The target is the flagellar protein FliT from Nitrincola.

Target sequence: MTLMSLAEKLSDLTRQALSYTDARDWAALELLQNEREKLLLQLRDHISERPVQSEQESLRLAEILNQIKDADQGMSQRIERLKAELLDENHDLKKGQRMQKAYKPLG

Starting nanobody, numbered sequentially along its chain: QVQLQESGGGLVQPGGSLRLSCIASGRVSSLNLMGWFRQVPGKERTFVSGIYTVGDIPYYVNSVKGRFTISRDRAKNTVYLQMNSLKPEDTAVYYCAAYEVKLRTYYWGQGTQVTVSS

Structure prediction before any mutation:
Amino acid sequence: MTLMSLAEKLSDLTRQALSYTDARDWAALELLQNEREKLLLQLRDHISERPVQSEQESLRLAEILNQIKDADQGMSQRIERLKAELLDENHDLKKGQRMQKAYKPLG
Amino acid sequence: QVQLQESGGGLVQPGGSLRLSCIASGRVSSLNLMGWFRQVPGKERTFVSGIYTVGDIPYYVNSVKGRFTISRDRAKNTVYLQMNSLKPEDTAVYYCAAYEVKLRTYYWGQGTQVTVSS
């Protein structure tokens, strides 16, 4: 794969990852994240093996990497909100169980 | 606004080493590329090495690959160019540069002289 085709595929997978995050499809997201990690390593290797070909290529790659960074930040924010929601639900259940146990009199 | 300030230039013998530093200040979180250009009097400024700020991924022109190493200290907003095995052909004014994709804007330092001479 060429450098730019690797970068474009990584961008496409990042858009899909945002979609799976919004849909809360964690199994699909996990598989996609594994693929994204592989592509990022291939991208790093490709950049390190070859001298830069043109300024236009470098600027376009920076643009794609910035889009990926923005999407990753968006995913992190969504996941943190979901964690907070789930913790609140779990906290309410544990509160009820603790009250029930605390009011069991001895004997 | 972003300001760049270089340091570390000087005079060295062929085969010697220098380390250039570039401290970025201002709106540094918006920068997408940081790196180095160089200019010989009477010639156009040419690219030397850069680093993509996403992933800290370095890249180089062929003439310096294997001899120069670019790196970044995120905490200090500083980019380094370690220049080893210097040749007379490396003699130039070295400029720190940064690029902001969203504004399509380059920022430049004032330059630091590197002279490789016996």

All structures and binding changes here are computed rather than measured, and reflect how a structure prediction model rates each variant's interface.

The first variant combines Tyr52Ser in the binder's CDR2 with Lys102Arg in CDR3. Tyr52 lies against target Ser58, Leu61, Ala62 and Leu65, while Lys102 forms a salt bridge with target Asp70. Predicted binding is greatly reduced, and the model cannot place the binder reliably. Arginine keeps the positive charge, so losing the aromatic ring is the likelier cause. The starting design remains the template, the best design so far, on which each variant is built and against which it is judged.

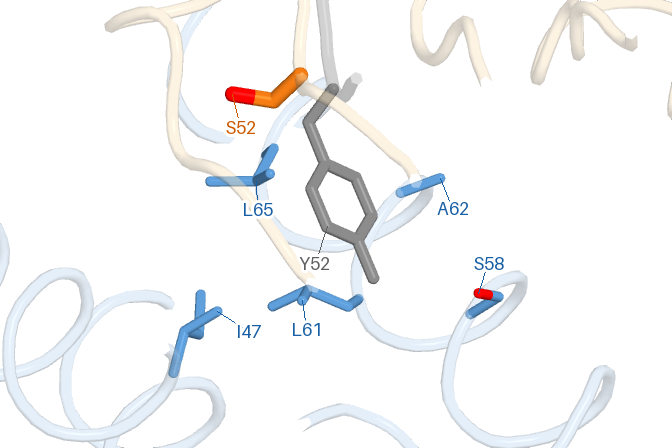
Tyr52Ser, with the old side chain in gray, the new one in orange, and target Ile47, Ser58, Leu61, Ala62 and Leu65 in blue. These views use one predicted model apiece and draw its polar contacts as dashes; only those that persist from model to model count as bonds in the text.

Ile57Asp and Pro58Leu change neighboring CDR2 residues. Ile57 rests on target Arg44 and Ile47, and Pro58 just grazes that same isoleucine. Predicted binding falls sharply, with no dependable pose. Although aspartate could in principle pair with the arginine, putting a charge beside the nonpolar Ile47 is probably costly. Removing the proline may also reshape the loop.

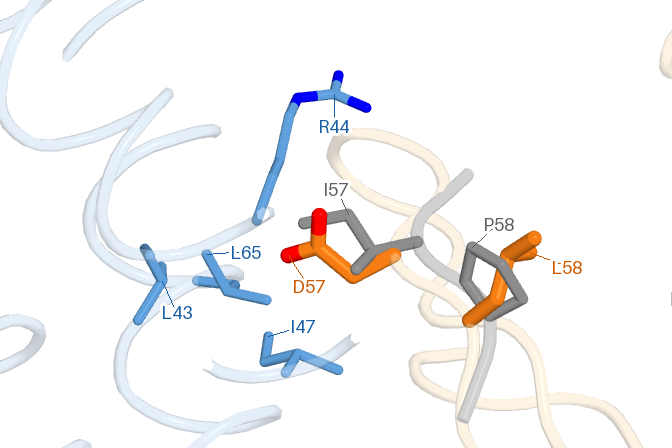
Ile57Asp and Pro58Leu, overlaid on the template's pose near target Leu43, Arg44, Ile47 and Leu65.

The next variant alters every CDR, through Ser30Val, Val54Thr and Tyr106Trp. Ser30 has no lasting contact, Val54 touches target Leu65 and Lys69, and Tyr106 hydrogen-bonds to target Glu55. Predicted binding is reduced. Val30 also finds no steady partner, Thr54 keeps only Leu65, and Trp106 retains the hydrogen bond while reaching target Leu59. New hydrogen bonds appear elsewhere, but binder Leu33 leaves target Ala62 and binder Tyr60 loses its backbone bond to target Val52. These mixed changes do not single out a cause.

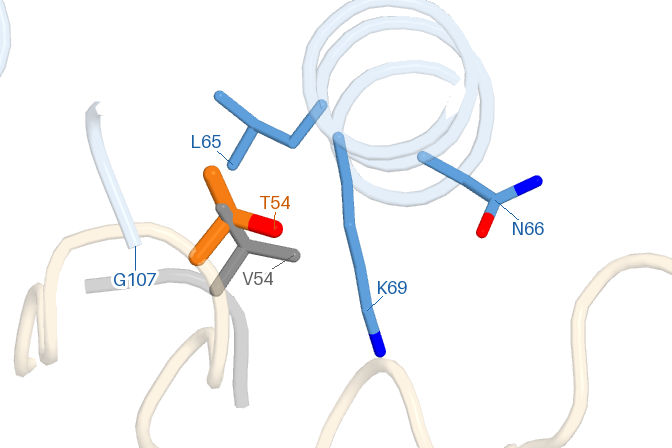
Val54Thr beside target Leu65, Asn66, Lys69 and Gly107.

Tyr52Gly, Tyr59His and Lys102Arg come together. In the template, Tyr52 covers the target helix around Leu61 and Ala62, Tyr59 meets target Val52 and Ser58, and Lys102 pairs with target Asp70. The result is a large reduction in predicted binding. No convincing complex forms, plausibly because removing one ring and shrinking another strips away much of CDR2's contact surface.

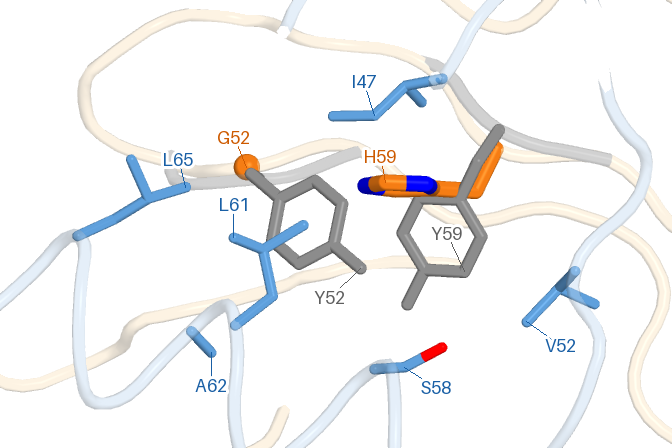
Tyr52Gly and Tyr59His, overlaid on the template's pose near target Val52, Ser58, Leu61 and Ala62.

Tyr52Arg replaces the same helix-covering ring, now alongside Tyr99Phe and Val101Thr in CDR3. Tyr99 contacts target Leu59, and Val101 contacts target Ala62 and Glu63. Predicted binding is again much reduced, and the binder's position is uncertain. A charged arginine probably suits this largely nonpolar patch poorly, though the CDR3 mutations may contribute.

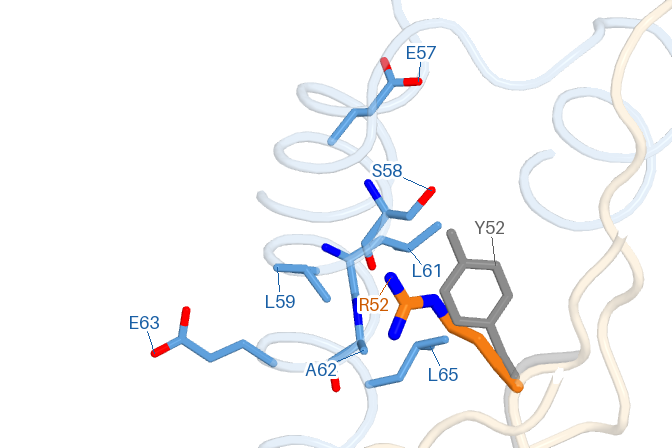
Tyr52Arg, overlaid on the template's pose near target Ser58, Leu61, Ala62 and Leu65.

Ser29Phe and Leu33Phe put aromatic rings into CDR1, where Ser29 only brushes target Lys69 and Leu33 sits against target Ala62. Predicted binding drops steeply, leaving no trustworthy pose. One reading is that position 33 lies too close to the target helix to accommodate a ring.

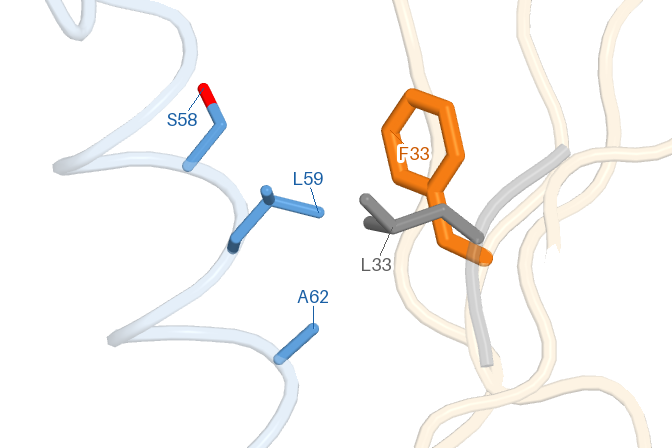
Leu33Phe beside target Ser58, Leu59 and Ala62.

Gly55Phe, Tyr99Trp and Tyr106Trp enlarge residues in CDR2 and CDR3. Gly55 offers a backbone hydrogen bond to target Arg44, Tyr99 touches target Leu59, and Tyr106 bonds to target Glu55. Predicted binding is improved, and all three mutations enter the template.

Phe55 keeps the backbone bond and settles against target Leu40, Leu65 and Ile68. Both tryptophans lie on Leu59, and Trp106 still bonds to Glu55, as its ring NH can donate a hydrogen bond much like a tyrosine hydroxyl. Covering more hydrophobic surface probably outweighs the losses elsewhere, including binder Tyr60's backbone bond, although no single mutation can be credited.

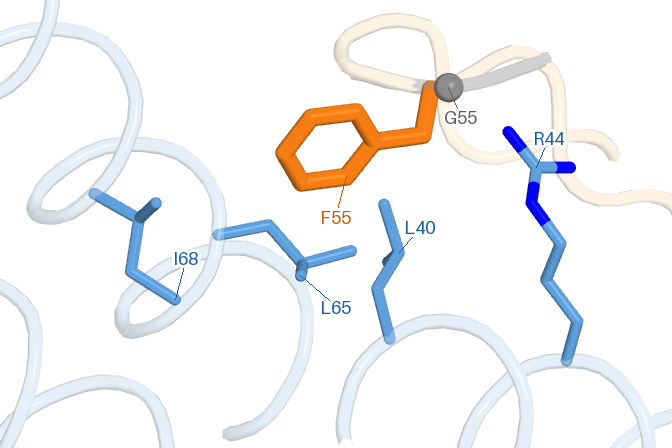
Gly55Phe among target Leu40, Arg44, Leu65 and Ile68.

On this template come Asn32Asp in CDR1 and Ile57Leu in CDR2. Asn32 hydrogen-bonds to target Asn66, and Ile57 leans on target Arg44 and Ile47. The pair improves predicted binding and is carried forward. Asp32 preserves the hydrogen bond and adds a salt bridge to target Lys69, while Leu57 keeps the old contacts and extends to target Leu43. Binder Lys102 also regains its bridge to target Asp70. Better charge pairing and a closer nonpolar fit may both help.

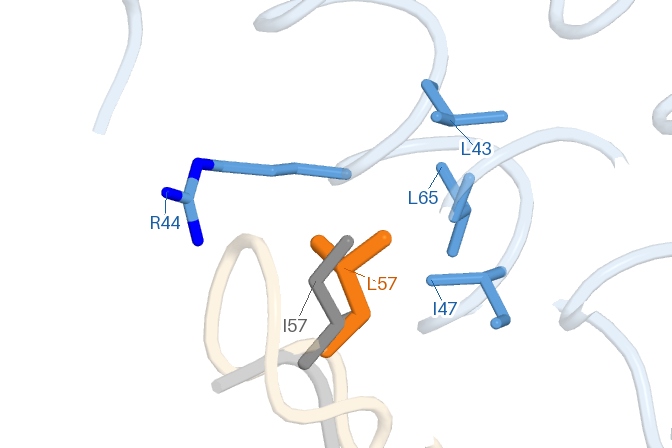
Ile57Leu beside target Leu43, Arg44, Ile47 and Leu65.

Val101Ser and Lys102Glu change CDR3, where Val101 now touches target Ala62, Glu63 and Asn66, and Lys102 pairs with target Asp70. Predicted binding is strongly reduced. Ser101 hardly reaches Asn66, Glu102 has no stable partner, and binder Asp32 loses its hydrogen bond and salt bridge. Glutamate is probably repelled by Asp70, while serine is too small and polar to stand in for valine.

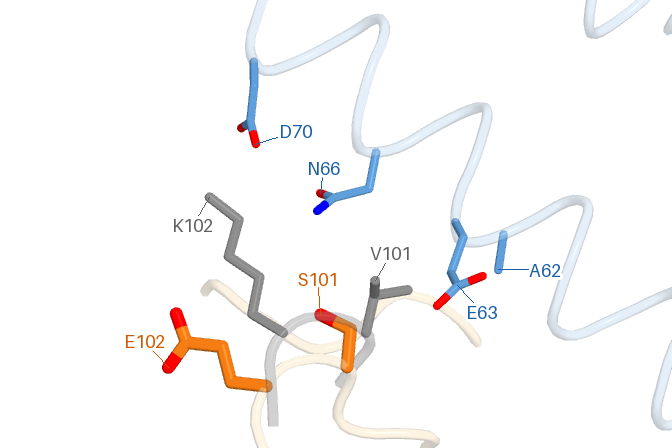
Val101Ser and Lys102Glu facing target Ala62, Glu63, Asn66 and Asp70.

Asp32His is paired with Val54Pro. Asp32 engages target Asn66 and Lys69, and Val54 rests on target Leu65 and Lys69. A large loss of predicted binding follows, with no well-defined complex. Histidine lacks the negative charge needed for the salt bridge, and proline may distort the CDR2 backbone; either could be responsible.

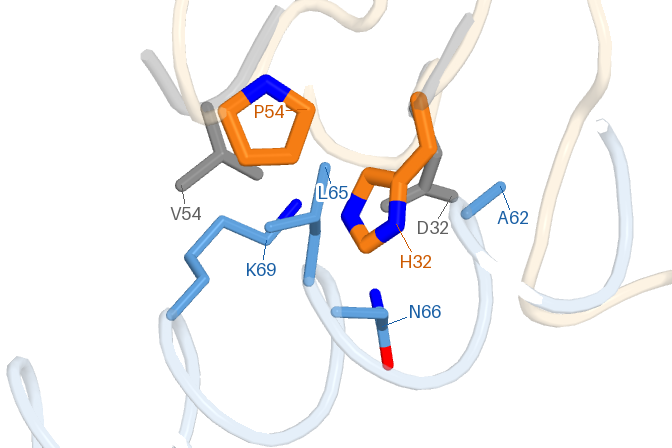
Asp32His and Val54Pro, overlaid on the template's pose near target Ala62, Leu65, Asn66 and Lys69.

Asp32Asn and Phe55Gly restore two starting residues. Asp32 bonds to target Asn66 and Lys69, while Phe55 contacts target Leu40, Leu65 and Ile68, plus Leu106 and Gly107 at the target's end. Predicted binding is greatly reduced. The hydrogen bonds to target Asn66 and Arg44 survive, but the salt bridge and the ring's packing vanish. This suggests that the charge, the ring or both supply something those hydrogen bonds cannot.

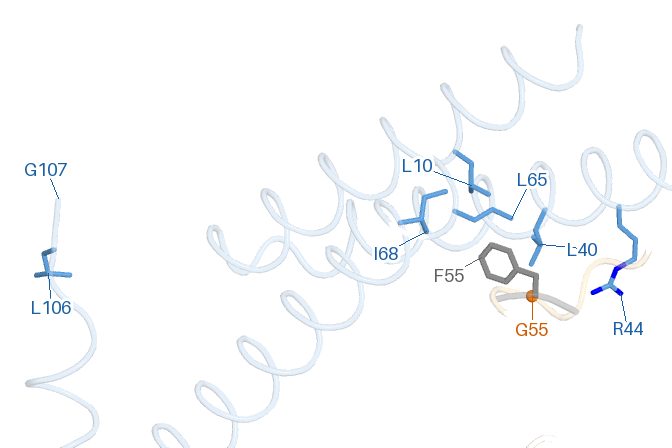
Phe55Gly with target Leu40, Arg44, Leu65, Ile68, Leu106 and Gly107.

Asp56Thr and Leu57Ile alter adjacent CDR2 positions. Asp56 only skims target Arg44, whereas Leu57 lies against target Leu43, Arg44 and Ile47. Predicted binding falls far below the template's, and no reliable pose emerges. Earlier designs accommodate Ile57, which casts suspicion on Asp56Thr or the combination, but the contacts do not explain so large a loss.

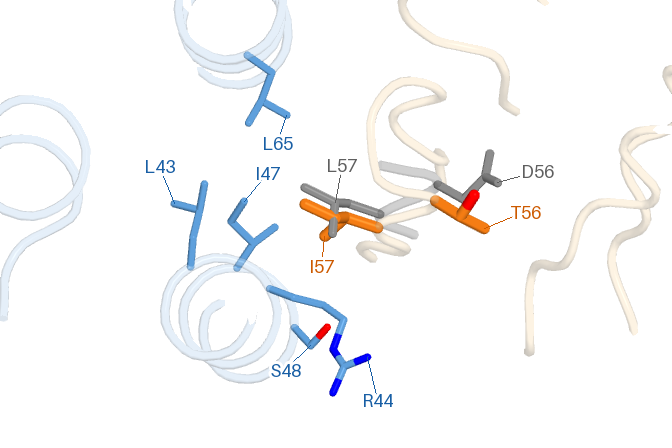
Leu57Ile and Asp56Thr near target Leu43, Arg44, Ile47 and Ser48.

Leu33Ile and Val54Thr both roughly preserve side-chain size. In this template Leu33 makes only glancing contact with target Leu59, and Val54 touches target Leu65 and Lys69. Predicted binding is improved, so both join the template. Ile33 packs against target Ala62 and Thr54 keeps valine's partners, though a few CDR2 contacts lapse elsewhere. Because Val54Thr also appears in an earlier variant with reduced predicted binding, isoleucine's fit is the more tempting explanation, but neither mutation is tested alone.

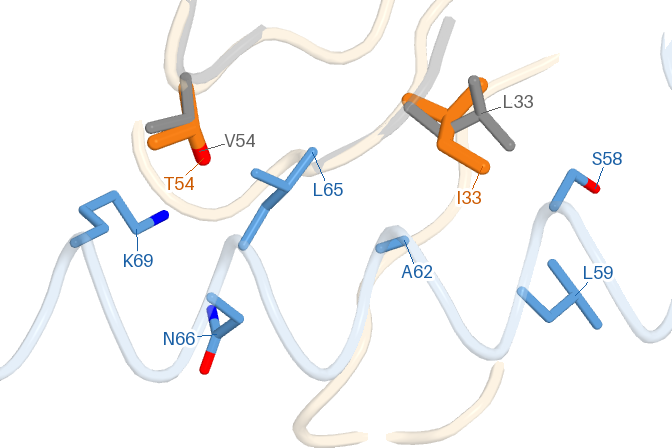
Val54Thr and Leu33Ile along target Leu59, Ala62, Leu65 and Lys69.

Phe55Gly and Trp99Tyr return two positions to their starting residues. Phe55 covers target Leu40, Leu65 and Ile68, and Trp99 lies on target Leu59. Predicted binding is sharply reduced, and the model no longer settles on a placement. Both variants that remove Phe55 fare badly, which supports a role for its ring, although each carries a second mutation.

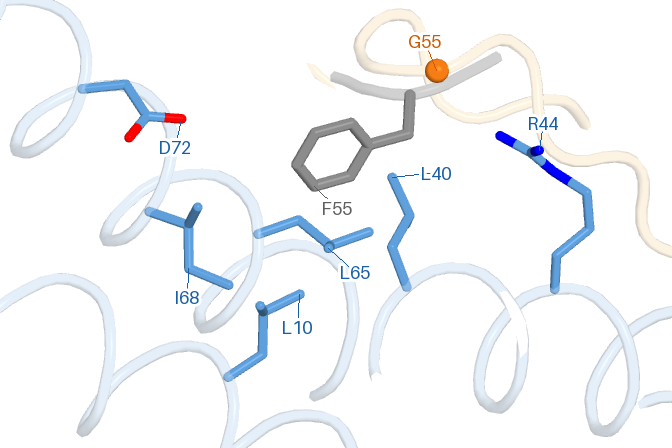
Phe55Gly, overlaid on the template's pose near target Leu40, Arg44, Leu65 and Ile68.

Next, Asp32Arg accompanies Pro58Ala. Asp32 pairs with target Asn66 and Lys69, while Pro58 scarcely meets target Ile47. This variant shows a large reduction in predicted binding and lacks a credible pose. Arginine would bring a positive charge near Lys69, making repulsion a reasonable guess, and the loop may also miss proline's rigidity.

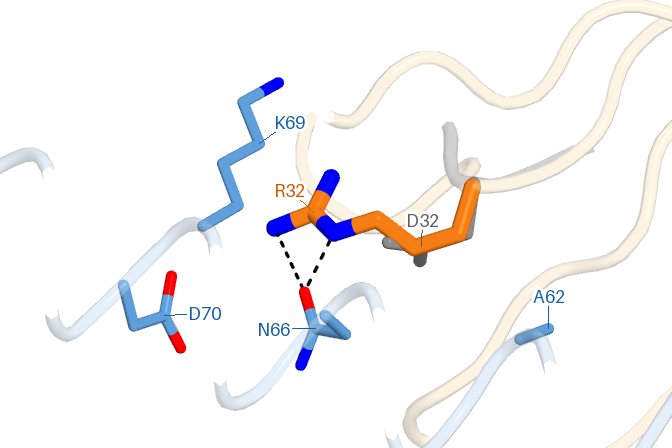
Asp32Arg near target Ala62, Asn66, Lys69 and Asp70.

Ile33Tyr adds a ring while Tyr52Met removes one. Ile33 touches target Ala62, and Tyr52 spans target Ile47, Ser58, Leu61, Ala62 and Leu65. Predicted binding is heavily reduced, with the binder's placement unresolved. Tyrosine may crowd position 33, as proposed for phenylalanine, and flexible methionine may be a poor substitute for a flat ring despite being hydrophobic.

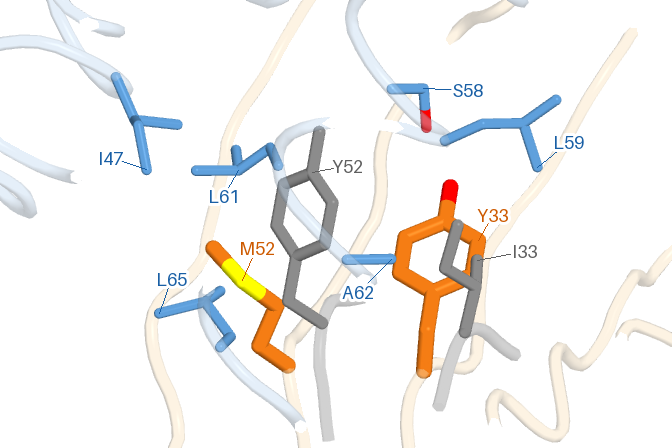
Tyr52Met and Ile33Tyr beside target Ile47, Ser58, Leu61, Ala62 and Leu65.

Asp32Trp and Tyr52Phe replace the partner of target Asn66 and Lys69 and remove the hydroxyl from the ring lying over target Leu61 and Ala62. Predicted binding declines steeply. Trp32 contacts target Ala62 and Glu63 and still bonds to Asn66, but cannot form the salt bridge. Phe52 keeps its partners except target Ile47, while binder Phe47 and Tyr60 lose hold of target Val52. The lost charge or a shift around the bulky tryptophan could explain this, and the hydroxyl's importance remains open.

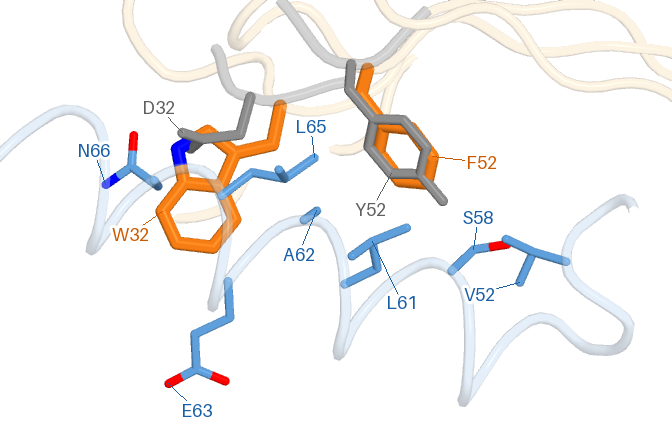
Tyr52Phe and Asp32Trp with target Ser58, Leu61, Ala62, Glu63, Leu65 and Asn66.

Thr54Ala and Tyr59His shrink two CDR2 side chains. Thr54 meets target Leu65 and Lys69, and Tyr59 meets target Val52 and Ser58. Predicted binding is much reduced. Ala54 keeps the same neighbors, but His59 moves to target Ile47, binder Tyr60 loses its backbone bond, and binder Asp32 loses its hydrogen bond and salt bridge. Such widely spaced losses suggest that the whole binder sits differently.

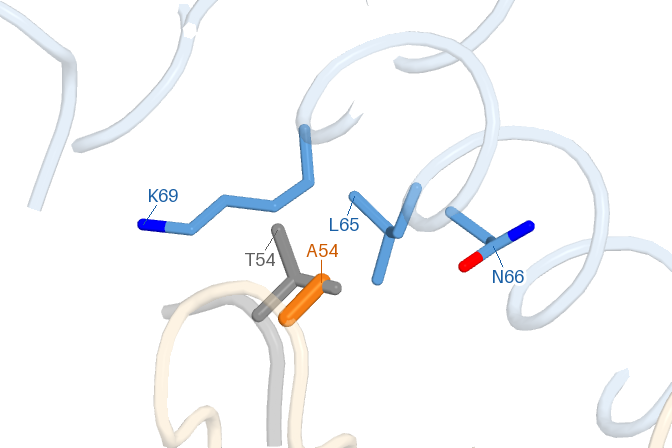
Thr54Ala beside target Leu65, Asn66 and Lys69.

The best design overall is the template carrying Asn32Asp, Leu33Ile, Val54Thr, Gly55Phe, Ile57Leu, Tyr99Trp and Tyr106Trp. Its predicted binding is greatly improved over the start, and its interface is modelled with confidence.

Final sequence: QVQLQESGGGLVQPGGSLRLSCIASGRVSSLDIMGWFRQVPGKERTFVSGIYTTFDLPYYVNSVKGRFTISRDRAKNTVYLQMNSLKPEDTAVYYCAAWEVKLRTWYWGQGTQVTVSS

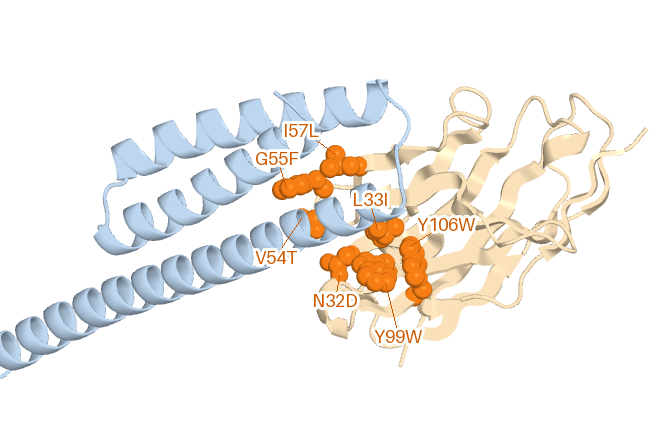
The final complex, with the target in pale blue, the binder in pale orange and side chains that differ from the start as orange spheres.

Against FliT, the predictions favor a binder that covers nonpolar helical surface with CDR2. That means Tyr52 over target Leu61, Ala62 and Leu65, Phe55 against target Leu40, Leu65 and Ile68, and an aliphatic residue such as Leu57 beside target Arg44 and Ile47. Compact, branched side chains suit binder positions 33, 54 and 101, while tryptophans at 99 and 106 cover target Leu59, the latter also bonding to target Glu55. Binder Tyr59 and the backbone of Tyr60 hold the target loop at Val52.

The predictions also favor complementary charges, with binder Asp32 facing target Lys69 and binder Lys102 facing target Asp70. They disfavor variants that reverse those charges, remove the ring at 52 or 55, put a ring at 33 or a charge at 57, replace Pro58, or swap Tyr59 for histidine. Since every variant combines mutations, these preferences are firmest where several variants agree.